Student: How does an antibody grip a site that mixes exposed backbone and charged side chains with greasy patches? Our target is a GNAT family acetyltransferase from Flavobacteriaceae, and the binder is an antibody Fv.

The target sequence is: MTTTTINQFAIKGLGLRSMDKLIHFVKQLNPNKTEELLRNRLSQMLGFDNYQCFGFYKEDKLIGMIGCWTFIKIYSGKQLAIDNVIIDAHLQSKGYGTQLLNLIETWAKNNKYESIELDAYLANNRAHKFYFGRGHKILGFHMYKKLQ

The starting design is: VH: DVQLQESGPSLVKPSQTLSLTCSVTGDSSFFLKLSWIRKFPGNRLEYMGYVGLGEDTYYNPSLKSRISITRDTSKNQYYLDLNSVTTEDTATYYCANGQLSYWGQGTLVTVSA VL: DIVLTQSPATLSVTPGNSVSLSCRASQSVSNYLHWYQQKSHESPRLLIKAASTRVSGIPSRFSGSGSGTDFTLSINSVETEDFGMYFCQQQYDAISTFGGGTKLEIK

The two are predicted to dock like this:
Amino acid sequence: MTTTTINQFAIKGLGLRSMDKLIHFVKQLNPNKTEELLRNRLSQMLGFDNYQCFGFYKEDKLIGMIGCWTFIKIYSGKQLAIDNVIIDAHLQSKGYGTQLLNLIETWAKNNKYESIELDAYLANNRAHKFYFGRGHKILGFHMYKKLQ
Amino acid sequence: DVQLQESGPSLVKPSQTLSLTCSVTGDSSFFLKLSWIRKFPGNRLEYMGYVGLGEDTYYNPSLKSRISITRDTSKNQYYLDLNSVTTEDTATYYCANGQLSYWGQGTLVTVSA
Amino acid sequence: DIVLTQSPATLSVTPGNSVSLSCRASQSVSNYLHWYQQKSHESPRLLIKAASTRVSGIPSRFSGSGSGTDFTLSINSVETEDFGMYFCQQQYDAISTFGGGTKLEIK
């Protein structure tokens, strides 16, 4: 229940006790934000019932993370919404993203999720190619407006 | 709507293990975490800990190795085990979601010889 | 542990009057401070989350304010159903803690 393992790779749920480990990855995605701000925001997210971080492990070494929300959507049912996907930069382009997504999809199927969704920034062509190659479909545009 | 209900013995002898079950019914699709809280005589509340997925679990240090919180996803049930109880563990025990916005009705457990 | 000190311990009020309940934290908890009501023989009920955000379904006579170390729950025009215990709770660090409570009772 707490760990999904395929070919020496595993995902394992992580929470507030693992904040220092999680912040290591979150900073890589958000280099222009202070650590204090990121800790505050991640602590709030982990306090929600429907948010879960997983650590991504190779041979018991933590090499990445993935953040997930659970929603019920009228159009898609029980949905896993992937929020943050980070693999250490030195390990990218070695197929580890595929292994992480395989583990998450297995976990999601076992937990009766009907769909997986995510947003990728328009400039992130590598992410677009990766997710499209995995069979994801484009459903629409993420429209952003800063209020402060 | 989500409903939580505690069940288990109302009387436990000192040195034994207190074991309680929280049953979750209704739409529990958003329940990834479950907390246990107890209220002592005199109205003091103590957060005991929660269980989530994997290592997304936390136990109050004051309870240290005496406490175990586990889950059975197939039964939608969550369990509290508190070892080596004393009369100081007499309290009303509640289960709640991680955000403590949904609470069970509580069950009084008396520890007495 | 972050200690939450609630005052007064008991507050006697005539229905219709307004009251304020205090919660003081031993160190900053930012705005991660929540307020609960517990009536006799009932479970705690979340009233205010994140210092000032009233939960859906909670009457507008309840309001919360403060940040950091000093927090206040205000009840304007207390009604007879409001009597009971009030607790603050912090979720700023991994060890969540509760205040000792304020008993609101009829004068």

Tutor: Polar groups need partners to replace the water they lose, while hydrophobic patches need a close fit. All structures and binding outcomes here are computed, and no experiment backs them. H: and L: mark the binder's heavy and light chains, and unprefixed residues belong to the target. Numbering runs sequentially along each chain. The best design so far is the incumbent.

Student: Does H:T57S/H:Y58F/H:N97Y/L:Y32R make a worse binder than the start?

Tutor: Yes, it is predicted to bind far worse. Originally, H:N97 hydrogen-bonds to D49, L:Y32 to N40 and Q44, and the H:T57 backbone to R17, which H:Y58 grazes. The variant has no reliable pose, so contacts cannot explain the drop. The start stays.

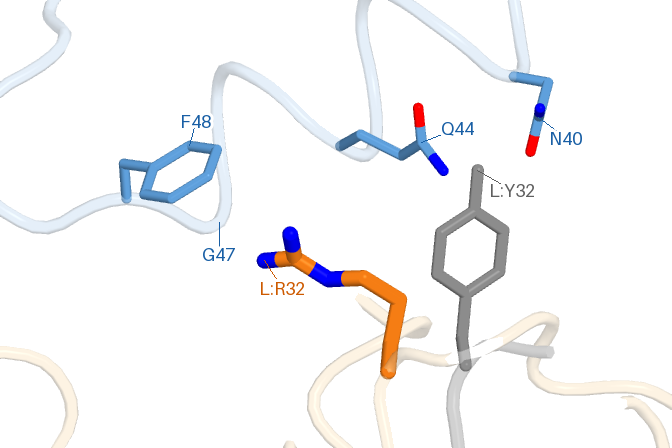
L:Y32R beside N40, Q44, G47 and F48, with the old side chain gray, the new one orange and target residues blue. Dashes in these pictures mark polar contacts in a single prediction; some don't hold up in repeat predictions, and the text doesn't count them.

Student: Is binding preserved with H:F30L/H:D56S?

Tutor: No, predicted binding falls sharply. H:F30 rests against N50 and I72, while H:D56 pairs backbones with G13 and touches L14 and G15. Smaller side chains may leave gaps, but the variant's placement is too uncertain to tell.

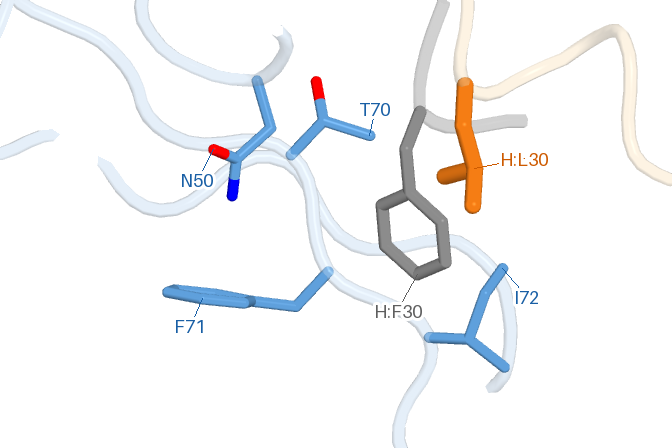
H:F30L overlaid on the earlier pose, near N50, T70, F71 and I72.

Student: With H:T57F/L:Y32R, is binding tightened or loosened?

Tutor: Tightened, by the look of the prediction, and this becomes the incumbent. H:F57 keeps the backbone hydrogen bond to R17 and adds packing against it, as suits a ring beside arginine. H:E55 gains a salt bridge to R17 too. L:R32 still bonds to N40 and touches Q44, though without tyrosine's hydrogen bond to Q44. The gains around R17 plausibly outweigh packing lost at I72 and D49, but neither mutation is isolated.

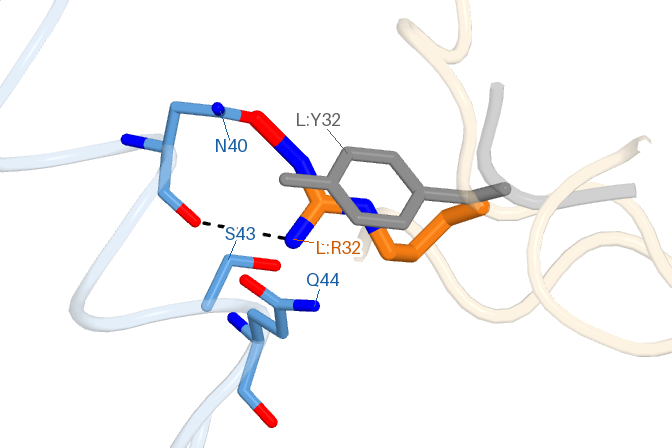
L:Y32R beside N40, S43 and Q44.

Student: Is the binder worse after H:E55S/H:F57E?

Tutor: No, it is predicted to bind about the same, so the incumbent stays. Both positions let go of R17, and the H:S55 backbone bonds to K12 instead of G13. New hydrogen bonds from H:K33 to Y51, H:L53 to Q52 and H:G54 to G13 may compensate.

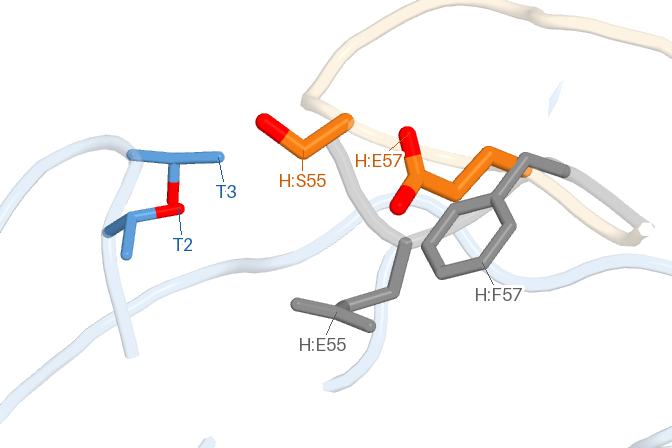
H:E55S/H:F57E with T2 and T3, the old binder overlaid on the new pose.

Student: Does binding survive H:L32F?

Tutor: It survives and improves in the prediction, so the mutation is kept. In the first heavy-chain binding loop, leucine touches N50, whereas phenylalanine reaches W107. The larger ring probably makes a better partner for that helix's tryptophan.

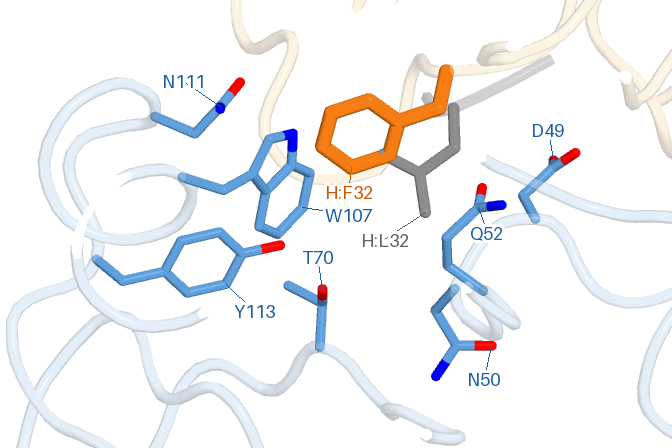
H:L32F among D49, N50, Q52, T70, W107, N111 and Y113.

Student: Does H:S29T/H:F30L/H:G54A/H:D56F tighten or loosen binding?

Tutor: It loosens predicted binding greatly. In the incumbent, H:F30 lies against N50, T70 and F71, and H:D56 against L14 and G15, while H:S29 and H:G54 only brush the target. Without a trustworthy pose for the variant, the cause stays open.

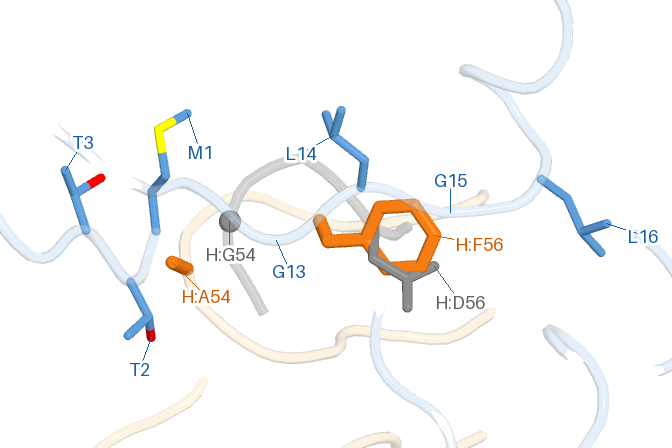
H:D56F/H:G54A overlaid on the earlier pose, near M1 to T3 and G13 to L16.

Student: Is H:F30Y/H:D56K a worse binder than the incumbent?

Tutor: Yes, far worse as modelled, with no dependable pose. It adds a hydroxyl to the ring by T70 and F71 and reverses the charge beside L14 and G15. Every variant so far that changes these two positions fares badly, but they change together, so either could be responsible.

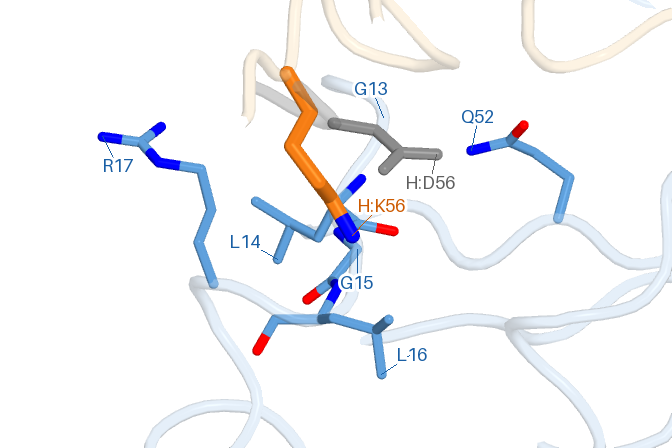
H:D56K overlaid on the earlier pose, near G13 to R17 and Q52.

Student: Is binding preserved in H:L53T/H:E55N/H:N97K/L:R32F?

Tutor: No, it is predicted to be much reduced. The mutations affect H:L53's packing with Q52, F54 and W107, H:E55's salt bridge to R17, and hydrogen bonds from H:N97 to D49 and L:R32 to N40. That may remove too much at once, though the variant cannot be placed reliably.

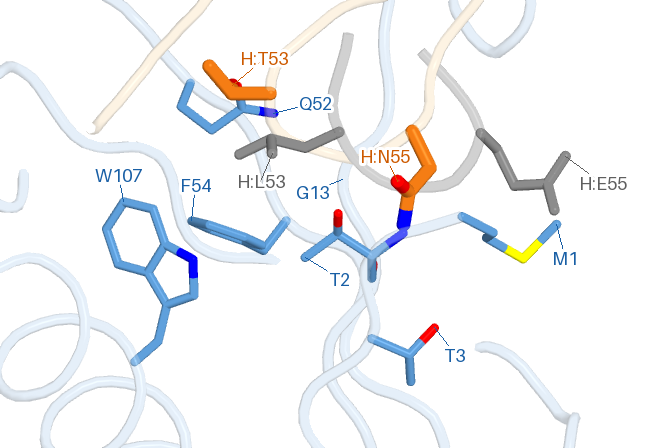
H:L53T/H:E55N overlaid on the earlier pose, near M1 to T3, G13, Q52, F54 and W107.

Student: With H:G54D, is binding tighter or looser?

Tutor: Tighter, according to the prediction, giving a new incumbent. This glycine in the second heavy-chain loop hardly reaches G13. Aspartate contacts T2, K12 and G13, and hydrogen-bonds to the T3 side chain and the backbones of T3 and G13. Its short carboxylate seems well placed to satisfy those polar groups.

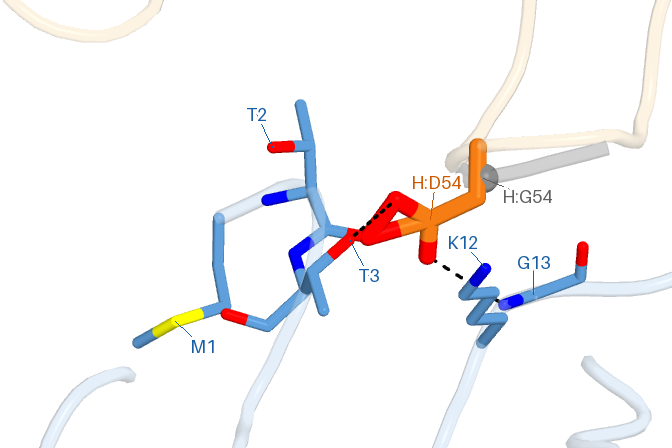
H:G54D beside M1, T2, T3, K12 and G13.

Student: Does H:F32V make the binder worse?

Tutor: Yes, it is expected to bind worse, so phenylalanine stays. The ring packs against N50, Q52 and W107, whereas valine merely skims D49 and Q52. Since leucine also trails phenylalanine, reach and aromatic surface appear to matter beyond simple greasiness.

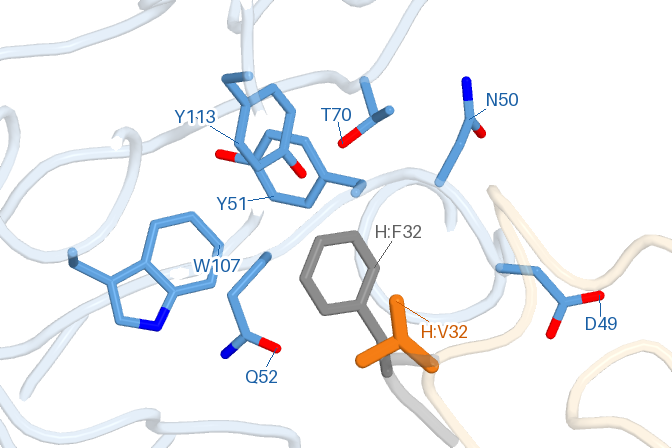
H:F32V among D49 to Q52, T70, W107 and Y113.

Student: Does binding hold up with H:L53F/H:N97K?

Tutor: No, computed binding drops steeply. H:F53 keeps Q52 and trades F54 for T2 and W107, while H:F32 loses W107, perhaps because the rings compete. H:K97 gives up asparagine's hydrogen bond and scarcely meets D49, so opposite charges do not guarantee a salt bridge. Either mutation could carry the cost.

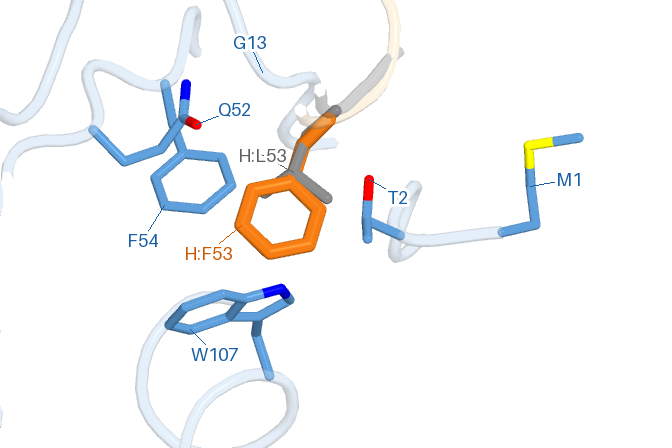
H:L53F near M1, T2, G13, Q52, F54 and W107.

Student: Is binding tightened or loosened by H:Y50D/H:L53A/H:F57M/L:Q91G?

Tutor: Loosened a great deal, in the prediction. H:A53 loses leucine's packing with Q52 and F54, H:M57 only grazes R17, and the H:E55 salt bridge disappears. Faint contacts from H:Y50 to L16 and L:Q91 to G47 also go. The losses probably add up.

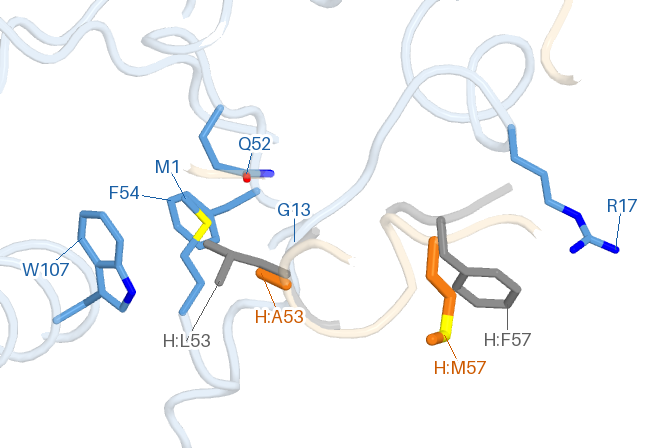
H:L53A/H:F57M near M1, G13, R17, Q52, F54 and W107.

Student: Is the binder worse after H:G98R/H:Q99E/L:D93G/L:A94W?

Tutor: No, it is predicted to bind better, and all four are carried forward. In the third heavy-chain loop, H:R98 keeps glycine's backbone bond to D49, adds one to the L46 backbone and lies against G47 and D49. L:W94 packs against L16 and M19, where alanine offers only glancing contact with L16 and others, while L:G93 gives up L16 and S43. H:E99 still touches F48 and D49 but brings negative charge close to D49. The two enlarged side chains may outweigh these costs, though no mutation can be credited alone.

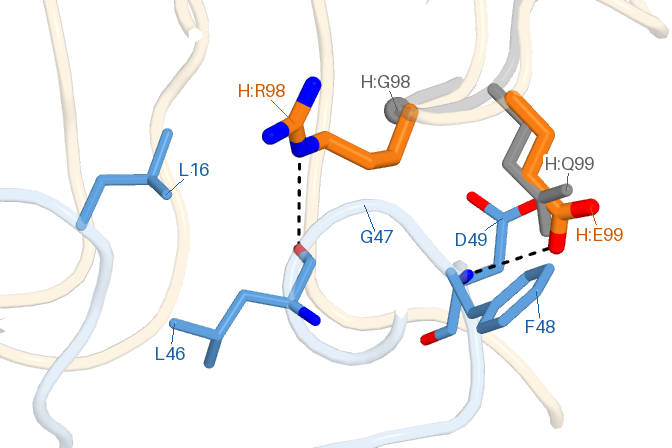
H:Q99E/H:G98R beside L16 and L46 to D49.

Student: Is binding preserved with H:L53I?

Tutor: Yes, predicted binding is essentially unchanged, and leucine stays. Isoleucine keeps Q52 and exchanges F54 and W107 for G13, while H:R98 loses its packing with D49. A similarly sized aliphatic side chain apparently serves about as well.

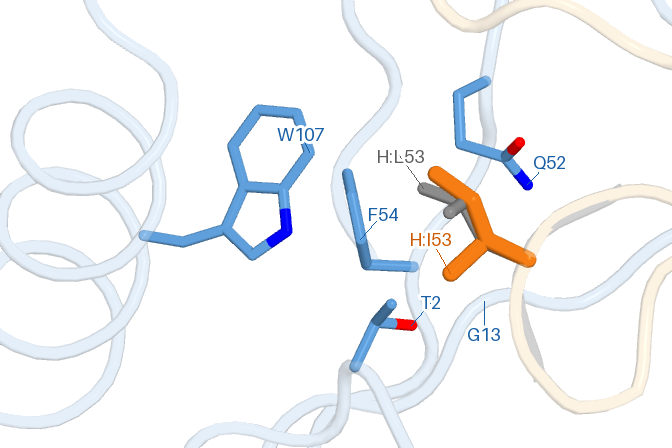
H:L53I near T2, G13, Q52, F54 and W107.

Student: Which design is best overall?

Tutor: The one carrying H:L32F/H:G54D/H:T57F/H:G98R/H:Q99E/L:Y32R/L:D93G/L:A94W. It is predicted to bind far better than the start, with a confidently modelled interface.

Its sequence is: VH: DVQLQESGPSLVKPSQTLSLTCSVTGDSSFFFKLSWIRKFPGNRLEYMGYVGLDEDFYYNPSLKSRISITRDTSKNQYYLDLNSVTTEDTATYYCANRELSYWGQGTLVTVSA VL: DIVLTQSPATLSVTPGNSVSLSCRASQSVSNRLHWYQQKSHESPRLLIKAASTRVSGIPSRFSGSGSGTDFTLSINSVETEDFGMYFCQQQYGWISTFGGGTKLEIK

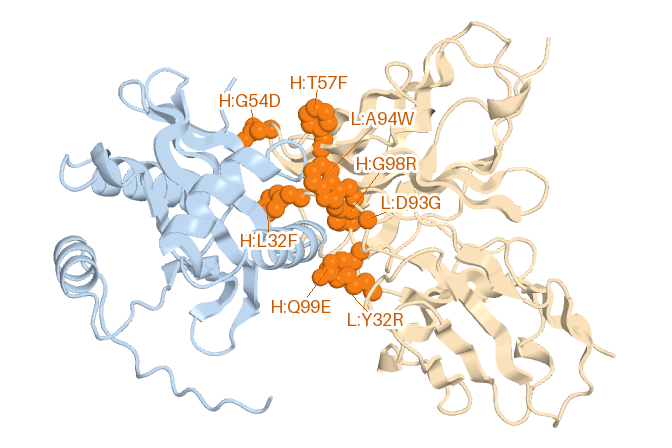
The whole final complex, with the target pale blue, the binder pale orange and side chains that differ from the start as orange spheres.

Student: So what does this target want from a binder?

Tutor: The predictions most clearly favor an aromatic ring at H:32 against W107 and an aspartate at H:54 bonding to T3 and G13, since single mutations support both. They also favor leucine or isoleucine at H:53 beside Q52.

Other preferences rest on grouped mutations or contacts alone. H:E55 and H:F57 engage R17, although one variant does about as well without them. H:K33 and H:R98 donate hydrogen bonds to the backbone around L46, and H:N97 gives D49 a short, neutral partner. L:W94 covers L16 and M19, while L:R32 bonds to N40 and Q44.

The predictions discourage shrinking H:F32 or replacing H:F30 and H:D56 together. Less certainly, since other mutations accompany them, they also discourage lysine or tyrosine at H:97 and alanine, threonine or phenylalanine at H:53.